Engineer: A lone tryptophan sits at the edge of this site on an HNH endonuclease from Halobacteria, the target of an 80-residue minibinder.

Target: MWCVPPEILCDDHLRGEHAEHHQLVGTILNHPHGEAIAAGHAEEGNIDTTRVEDRHDELAEEMERRGFDHESPLEYDGPTFGLGAIDVDHNRSDLLNRCNKCRERATKA

Starting binder: MSMEEVKEALYDLFGEGKGIPSFSEEEKQLLKQAIKVVDEKYDGELSKKSGYSVEDVDNASDFDLQELSVLIMFIFVREQ

A model of the two together, with the target as the first chain:
């Protein structure tokens, strides 16, 4: 989860984070070791399950503004993992250092 | 498949909300391509970290493939 403003994500990072939300939630809820997988991602600062529904909706809304197809809302009724684990300021810096397209969007935002 | 083509296919696959952990033969071929292109770029790191090579995909359970796909997607979303 980047959790940066969706407007700064390039099309690839936007679609990627959206797809990752669906995949992770599906894995956490349906995989026999899903809680261990979630705990590992939370420990590395990669997921905060208290934010996944709202973040998915932010991503889907931005995808709709850009003319991409979107899916039904994502629902998460599973256990809490990674409360407060997402460092948005770090993620923004990392993203803008990696991706020229995201950096260009951020300067126009 | 190129890295970019694999990425597009993965984002389409998982963006559709794949619910039940069941992988078709076509989806297994996509995972094999993903392993191949990532290992080629990162000197075998995906196979080393996951414990899965391209050859292991055909014999893996659907749950094992689901767990592998989480690692693959993380690499494409976060390491690109």

Analyst: All structures and binding changes here are computed, not measured. Binder helix 1 lies along target D12 to Q23, while helix 4 spans from target H31 to that tryptophan, W2.

Engineer: The first candidate is G19→T/K49→R. The binder's loop residue G19 makes a backbone hydrogen bond to target N30; K49, in helix 3, has no lasting contact.

Analyst: Computed binding goes down. T19 rests against target G26 instead, and R49 stays uninvolved. The loop may need glycine's flexibility.

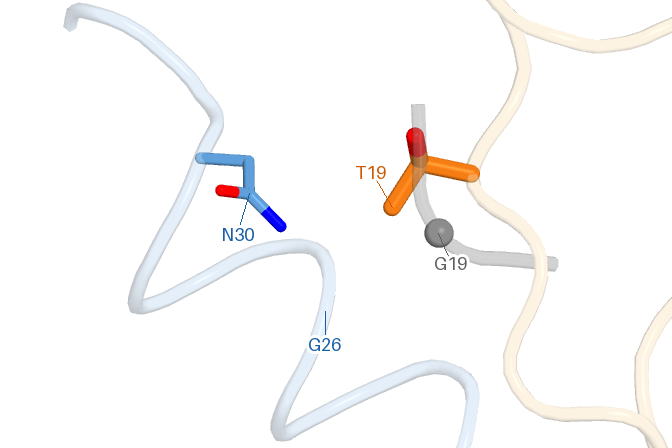
G19→T near target G26 and N30, with the old side chain gray, the new orange and the target blue. Here and below, any dashes link polar atoms that lie close in one sampled model; the text goes by what most predictions agree on, which may be fewer bonds.

Engineer: What about V70→H/M73→H in helix 4? V70 touches target Q23, L24, T27 and H41; M73 touches A19 and Q23.

Analyst: It is predicted to be severely damaging, and no reliable pose emerges. Two polar rings probably fit this snug patch poorly.

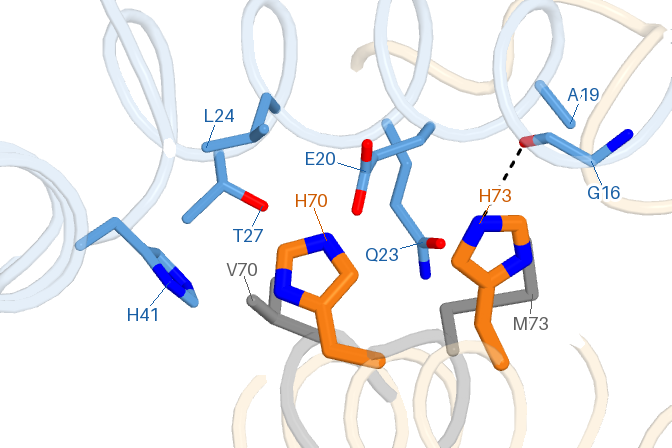
V70→H/M73→H beside target A19, Q23, L24 and T27.

Engineer: And F14→Y/K49→R? F14, in helix 1, covers target A19 and Q23; K49 has no partner.

Analyst: This is superior by the score and becomes the running best. Y14 keeps both contacts, and binder Q66 gains a hydrogen bond to target T27. With R49 still uninvolved, tyrosine's hydroxyl is the likelier cause, though it is not isolated.

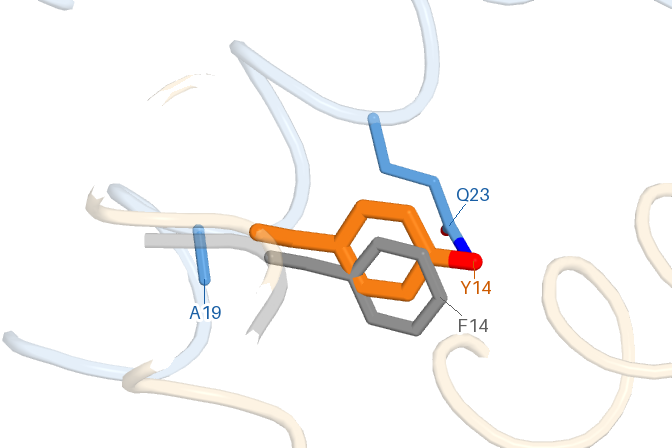
F14→Y beside target A19 and Q23.

Engineer: How does P21→L/V77→R fare? Loop residue P21 grazes target N30; V77, in helix 4, meets target W2, G16 and E20.

Analyst: It is predicted to destabilize the complex, although L21 meets target G26 and N30, and R77 forms a salt bridge with E20. Binder Y14 and Q66 lose contacts, so the added bulk may shift the fit.

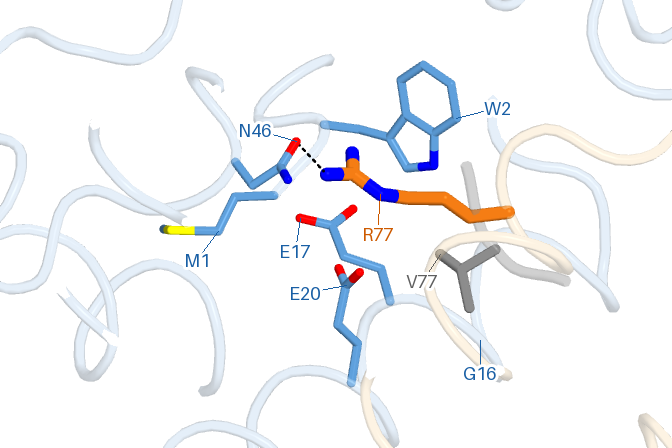
V77→R among target W2, E20 and N46.

Engineer: Y14→F/F74→M? Y14 covers target A19 and Q23, and helix 4's F74 leans on target N46.

Analyst: Computed binding goes down sharply. M74 touches target H41 and N46, while F14 loses A19. Either the missing hydroxyl or the missing ring could be responsible.

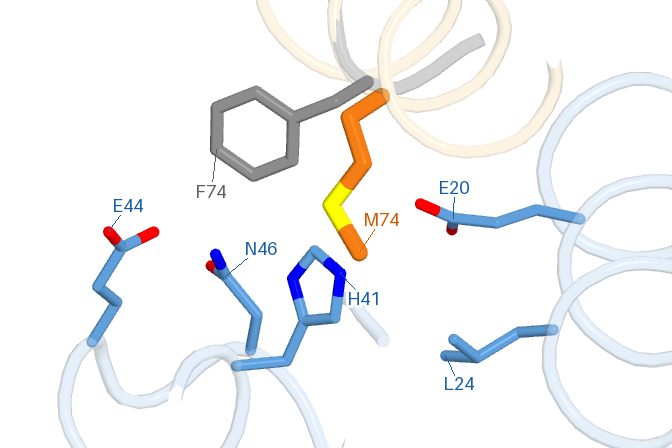
F74→M near target H41 and N46.

Engineer: Take Q66→Y/M73→E, in helix 4. Q66 hydrogen-bonds to target T27 and touches H31; M73 lies against target E20 and Q23.

Analyst: That is far inferior by the score, with no dependable pose. E73 may repel target E20, and tyrosine may crowd glutamine's spot.

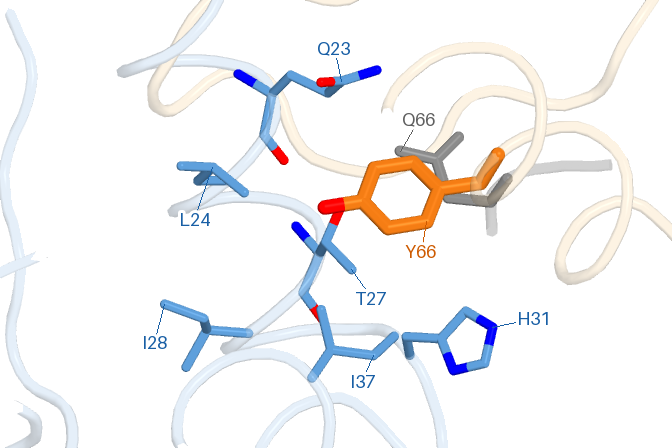
Q66→Y laid onto the earlier design's pose, near target T27 and H31.

Engineer: What of Y14→D/G19→Y? These replace the ring on target A19 and Q23 and the glycine bonded to N30.

Analyst: The pair is predicted to be highly damaging, leaving the binder's placement uncertain. Aspartate likely cannot replace the ring's packing, and the loop may resist tyrosine.

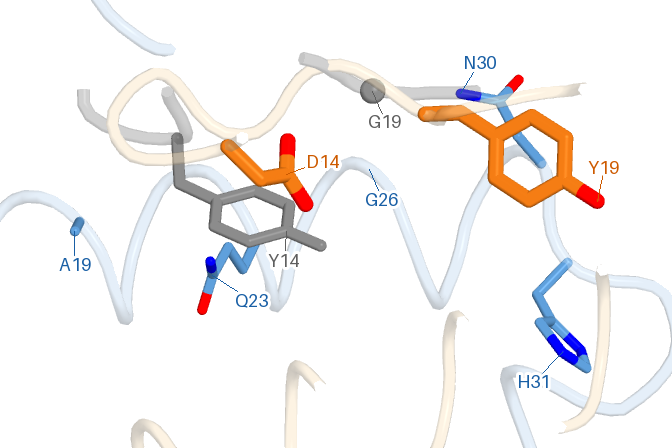
Y14→D/G19→Y near target A19, Q23 and N30.

Engineer: And F63→M/E79→D? Helix 4's F63 sits on target H31 and P32; loop residue E79 has a backbone hydrogen bond to target R98.

Analyst: Computed binding drops. M63 keeps its partners, but D79 hardly reaches target R98. Losing that bond, or the flat ring, could account for it.

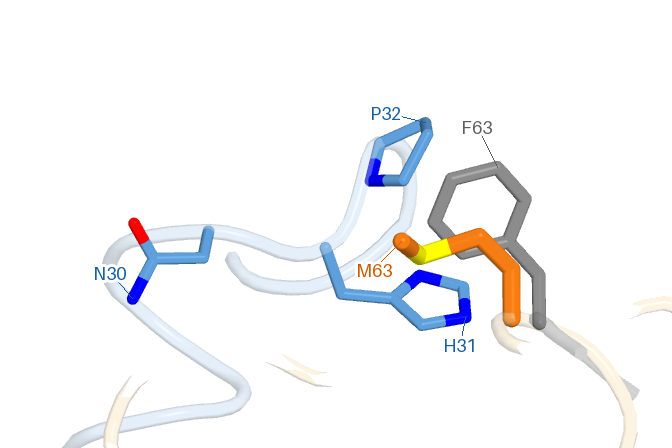
F63→M beside target H31 and P32.

Engineer: V70→A/E79→L? In the running best, V70 contacts target Q23 and T27, and E79 bonds to target R98.

Analyst: It is predicted to destabilize the complex greatly. A70 retains only target Q23, and L79 merely brushes R98. Alanine probably underfills the space.

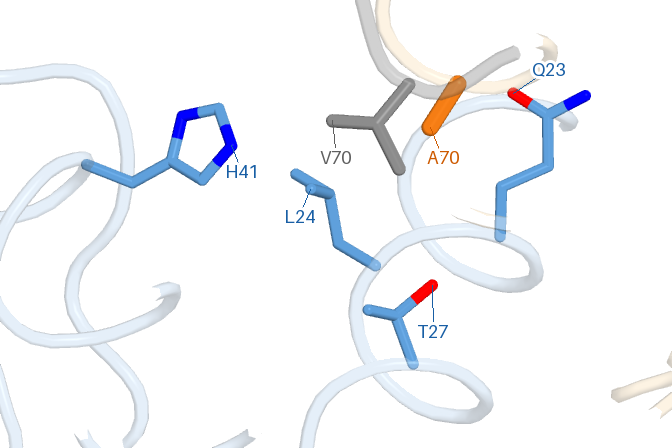
V70→A near target Q23 and T27.

Engineer: Consider S69→A/V77→I. Helix 4's S69 hydrogen-bonds twice to target Q23; V77 meets target W2, G16 and E20.

Analyst: The candidate is inferior by the score. A69 keeps only the backbone bond, and I77 has no stable contact, perhaps because it is too large to settle there.

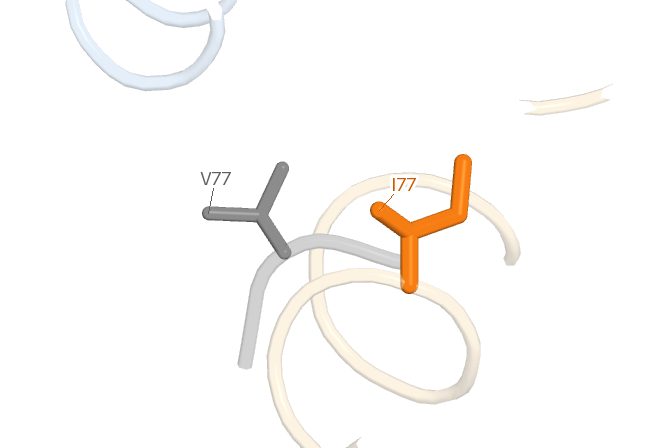
V77→I, with the old binder laid onto the new pose and no target residue close enough to draw.

Engineer: How about Y11→F/F63→L? Helix 1's Y11 lies over target R15, G16 and A19, and F63 over H31 and P32.

Analyst: Computed binding falls steeply. L63 keeps its contacts, F11 trades target A19 for target D12, and binder D12 loses its salt bridge to target R15. The hydroxyl may help position helix 1, though leucine could share the blame.

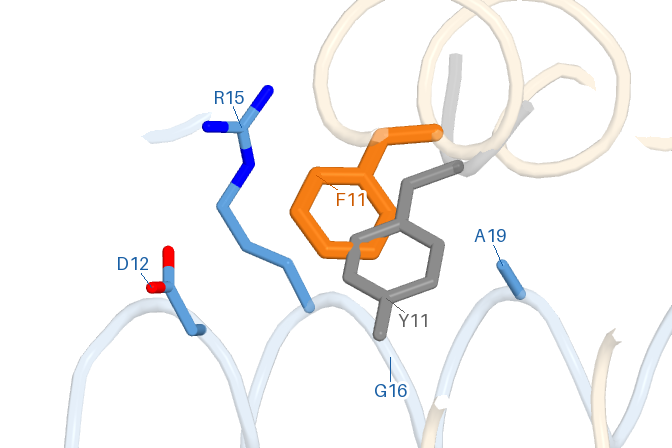
Y11→F among target D12, R15, G16 and A19.

Engineer: E16→L/G17→S? Where helix 1 becomes a loop, these skim target S72 and H22, respectively.

Analyst: The change is predicted to be very damaging, with no trustworthy pose. Such faint contacts don't explain that; the turn may require glycine.

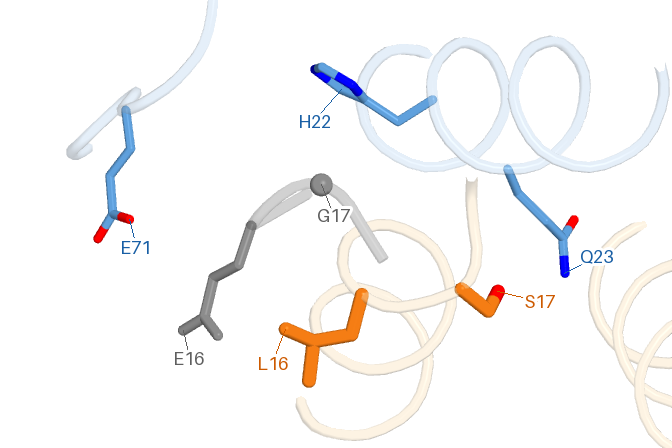
E16→L/G17→S laid onto the earlier design's pose, near target H22 and E71.

Engineer: And Q66→N/R78→V? Q66 engages target T27 and H31; helix 4's R78 touches target W2 and hydrogen-bonds to N91 and R98.

Analyst: By the score it is far inferior, and the pose is unresolved. Both shorter side chains may fail to reach their partners.

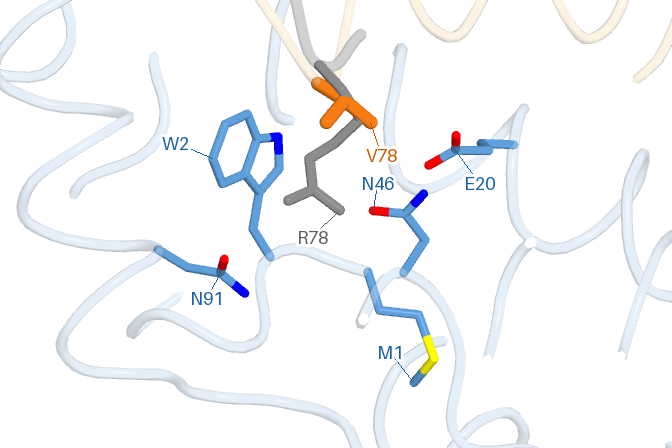
R78→V laid onto the earlier design's pose, near target W2 and N91.

Engineer: What does Y14→F/F63→D do? Y14 covers target A19 and Q23, and F63 covers H31 and P32.

Analyst: Computed binding goes down. F14 again loses target A19, while D63 keeps both partners. Since Y14→F/F74→M falls further, the binder's ring at 74 may matter more than that at 63.

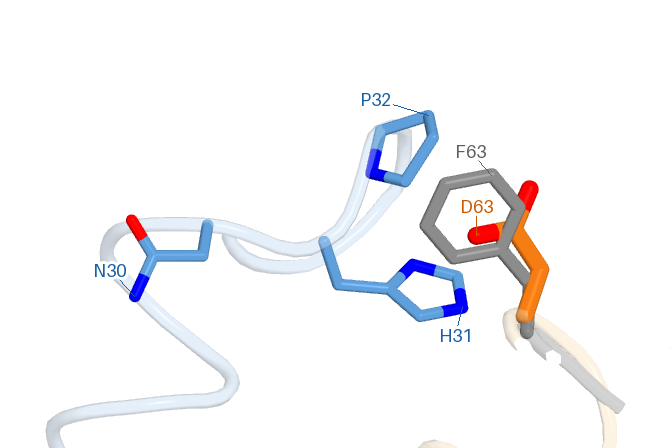
F63→D beside target H31 and P32.

Engineer: M73→Q/E79→Q? M73 presses on target E20 and Q23, and E79 bonds to R98.

Analyst: This is predicted to destabilize the complex strongly. Q73 hydrogen-bonds to target G16's backbone, while Q79 disengages. The new bond probably cannot repay burying a polar group.

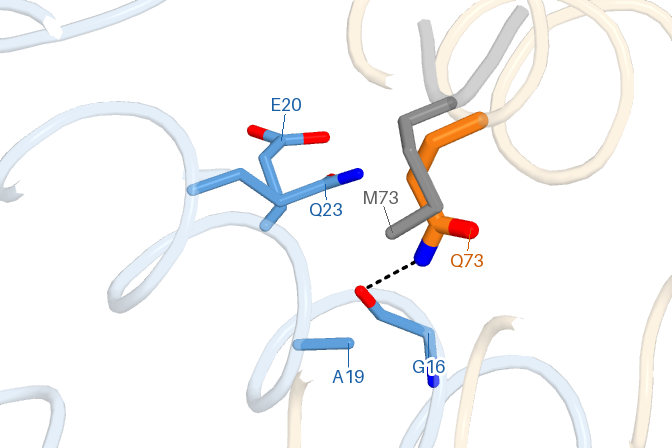
M73→Q among target G16, E20 and Q23.

Engineer: What about F63→Y/R78→Y? F63 sits on target H31 and P32; R78 reaches W2, N91 and R98.

Analyst: Computed binding goes up, making this the running best. Y63 keeps the same contacts. Y78 lies against target M1, W2 and E20, hydrogen-bonding to E20 and M1's backbone. A ring with a polar tip plausibly suits that mixed pocket, though Y63 may contribute.

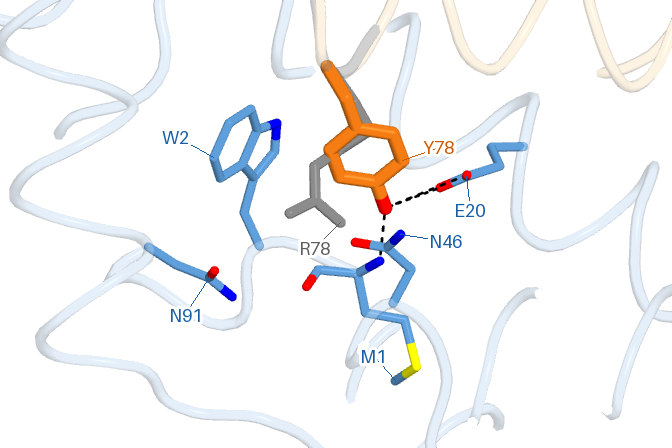
R78→Y among target M1, W2 and E20.

Engineer: And Y14→D/Y78→R? Y14 covers target A19 and Q23, and Y78 occupies that pocket.

Analyst: It is predicted to be severely damaging, without a credible pose. Removing two rings likely loosens both helices' hold.

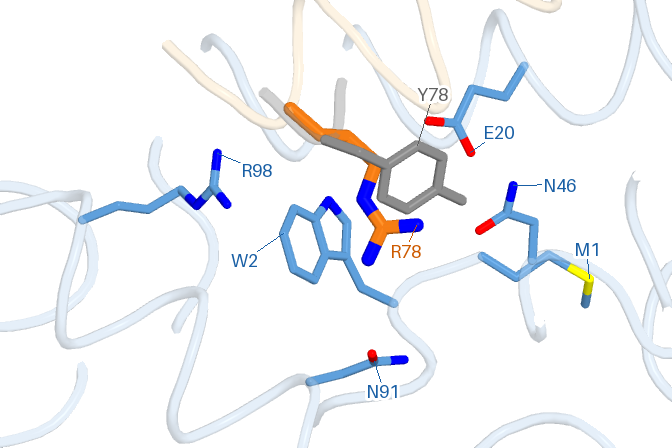
Y78→R near target M1, W2 and E20.

Engineer: D12→E/E67→D? Binder D12, in helix 1, pairs with target R15; E67, in helix 4, touches target H31 and I37 and hydrogen-bonds to H33.

Analyst: That is inferior by the score. E12 loses the salt bridge, and D67 only hydrogen-bonds to target H31. Charges are unchanged, so length seems to matter.

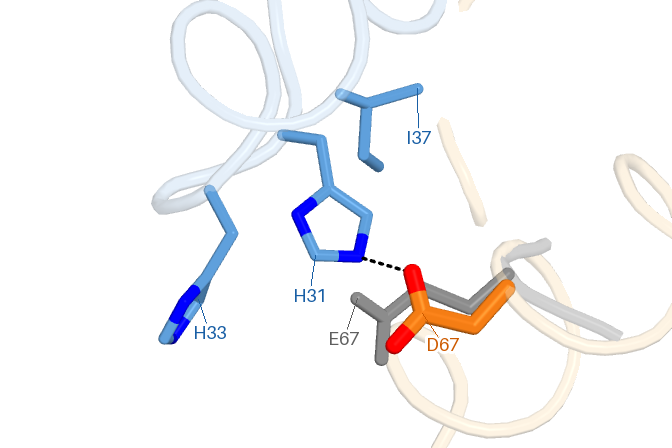
E67→D near target H31, H33 and I37.

Engineer: How about M73→H/Q80→A? M73 contacts target A19, E20 and Q23; terminal Q80 has a backbone hydrogen bond to target H13.

Analyst: Computed binding goes far down. H73 adds hydrogen bonds to the target backbone at G16 and E20, while A80 just grazes target R98. Every polar replacement at 73 accompanies a large loss, suggesting a need for nonpolar packing, though none is tested alone.

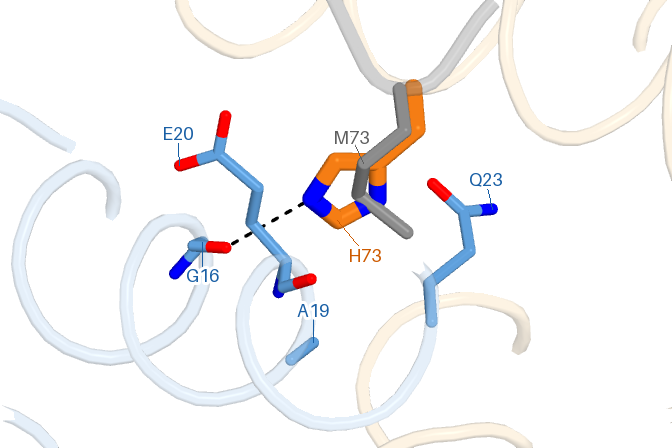
M73→H among target G16, A19, E20 and Q23.

Engineer: Which design is best overall?

Analyst: The one carrying F14→Y/K49→R/F63→Y/R78→Y, far superior to the start by the score, with a confidently predicted interface.

Final binder: MSMEEVKEALYDLYGEGKGIPSFSEEEKQLLKQAIKVVDEKYDGELSKRSGYSVEDVDNASDYDLQELSVLIMFIFVYEQ

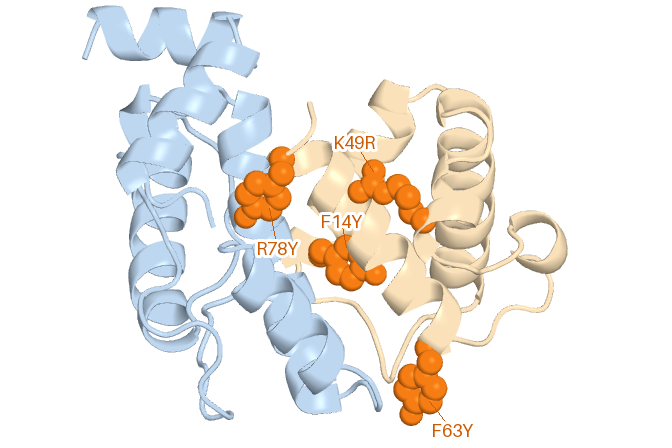
The final complex, with the target pale blue, the binder pale orange and side chains differing from the start as orange spheres.

Engineer: So what does this target want?

Analyst: Mutations come in pairs, so individual roles are inferred. The predictions favor binder tyrosines at 11 and 14 along the target helix from R15 to Q23, at 63 on target H31 and P32, and at 78 beside target W2 and E20. Between them, they favor the binder's nonpolar V70, M73, F74 and V77, supported by its polar D12, Q66 and E67 at their present lengths. They disfavor polar residues at binder 70 or 73, aspartate at 14, extra bulk at 77 and replacing the loop glycines at 17 and 19.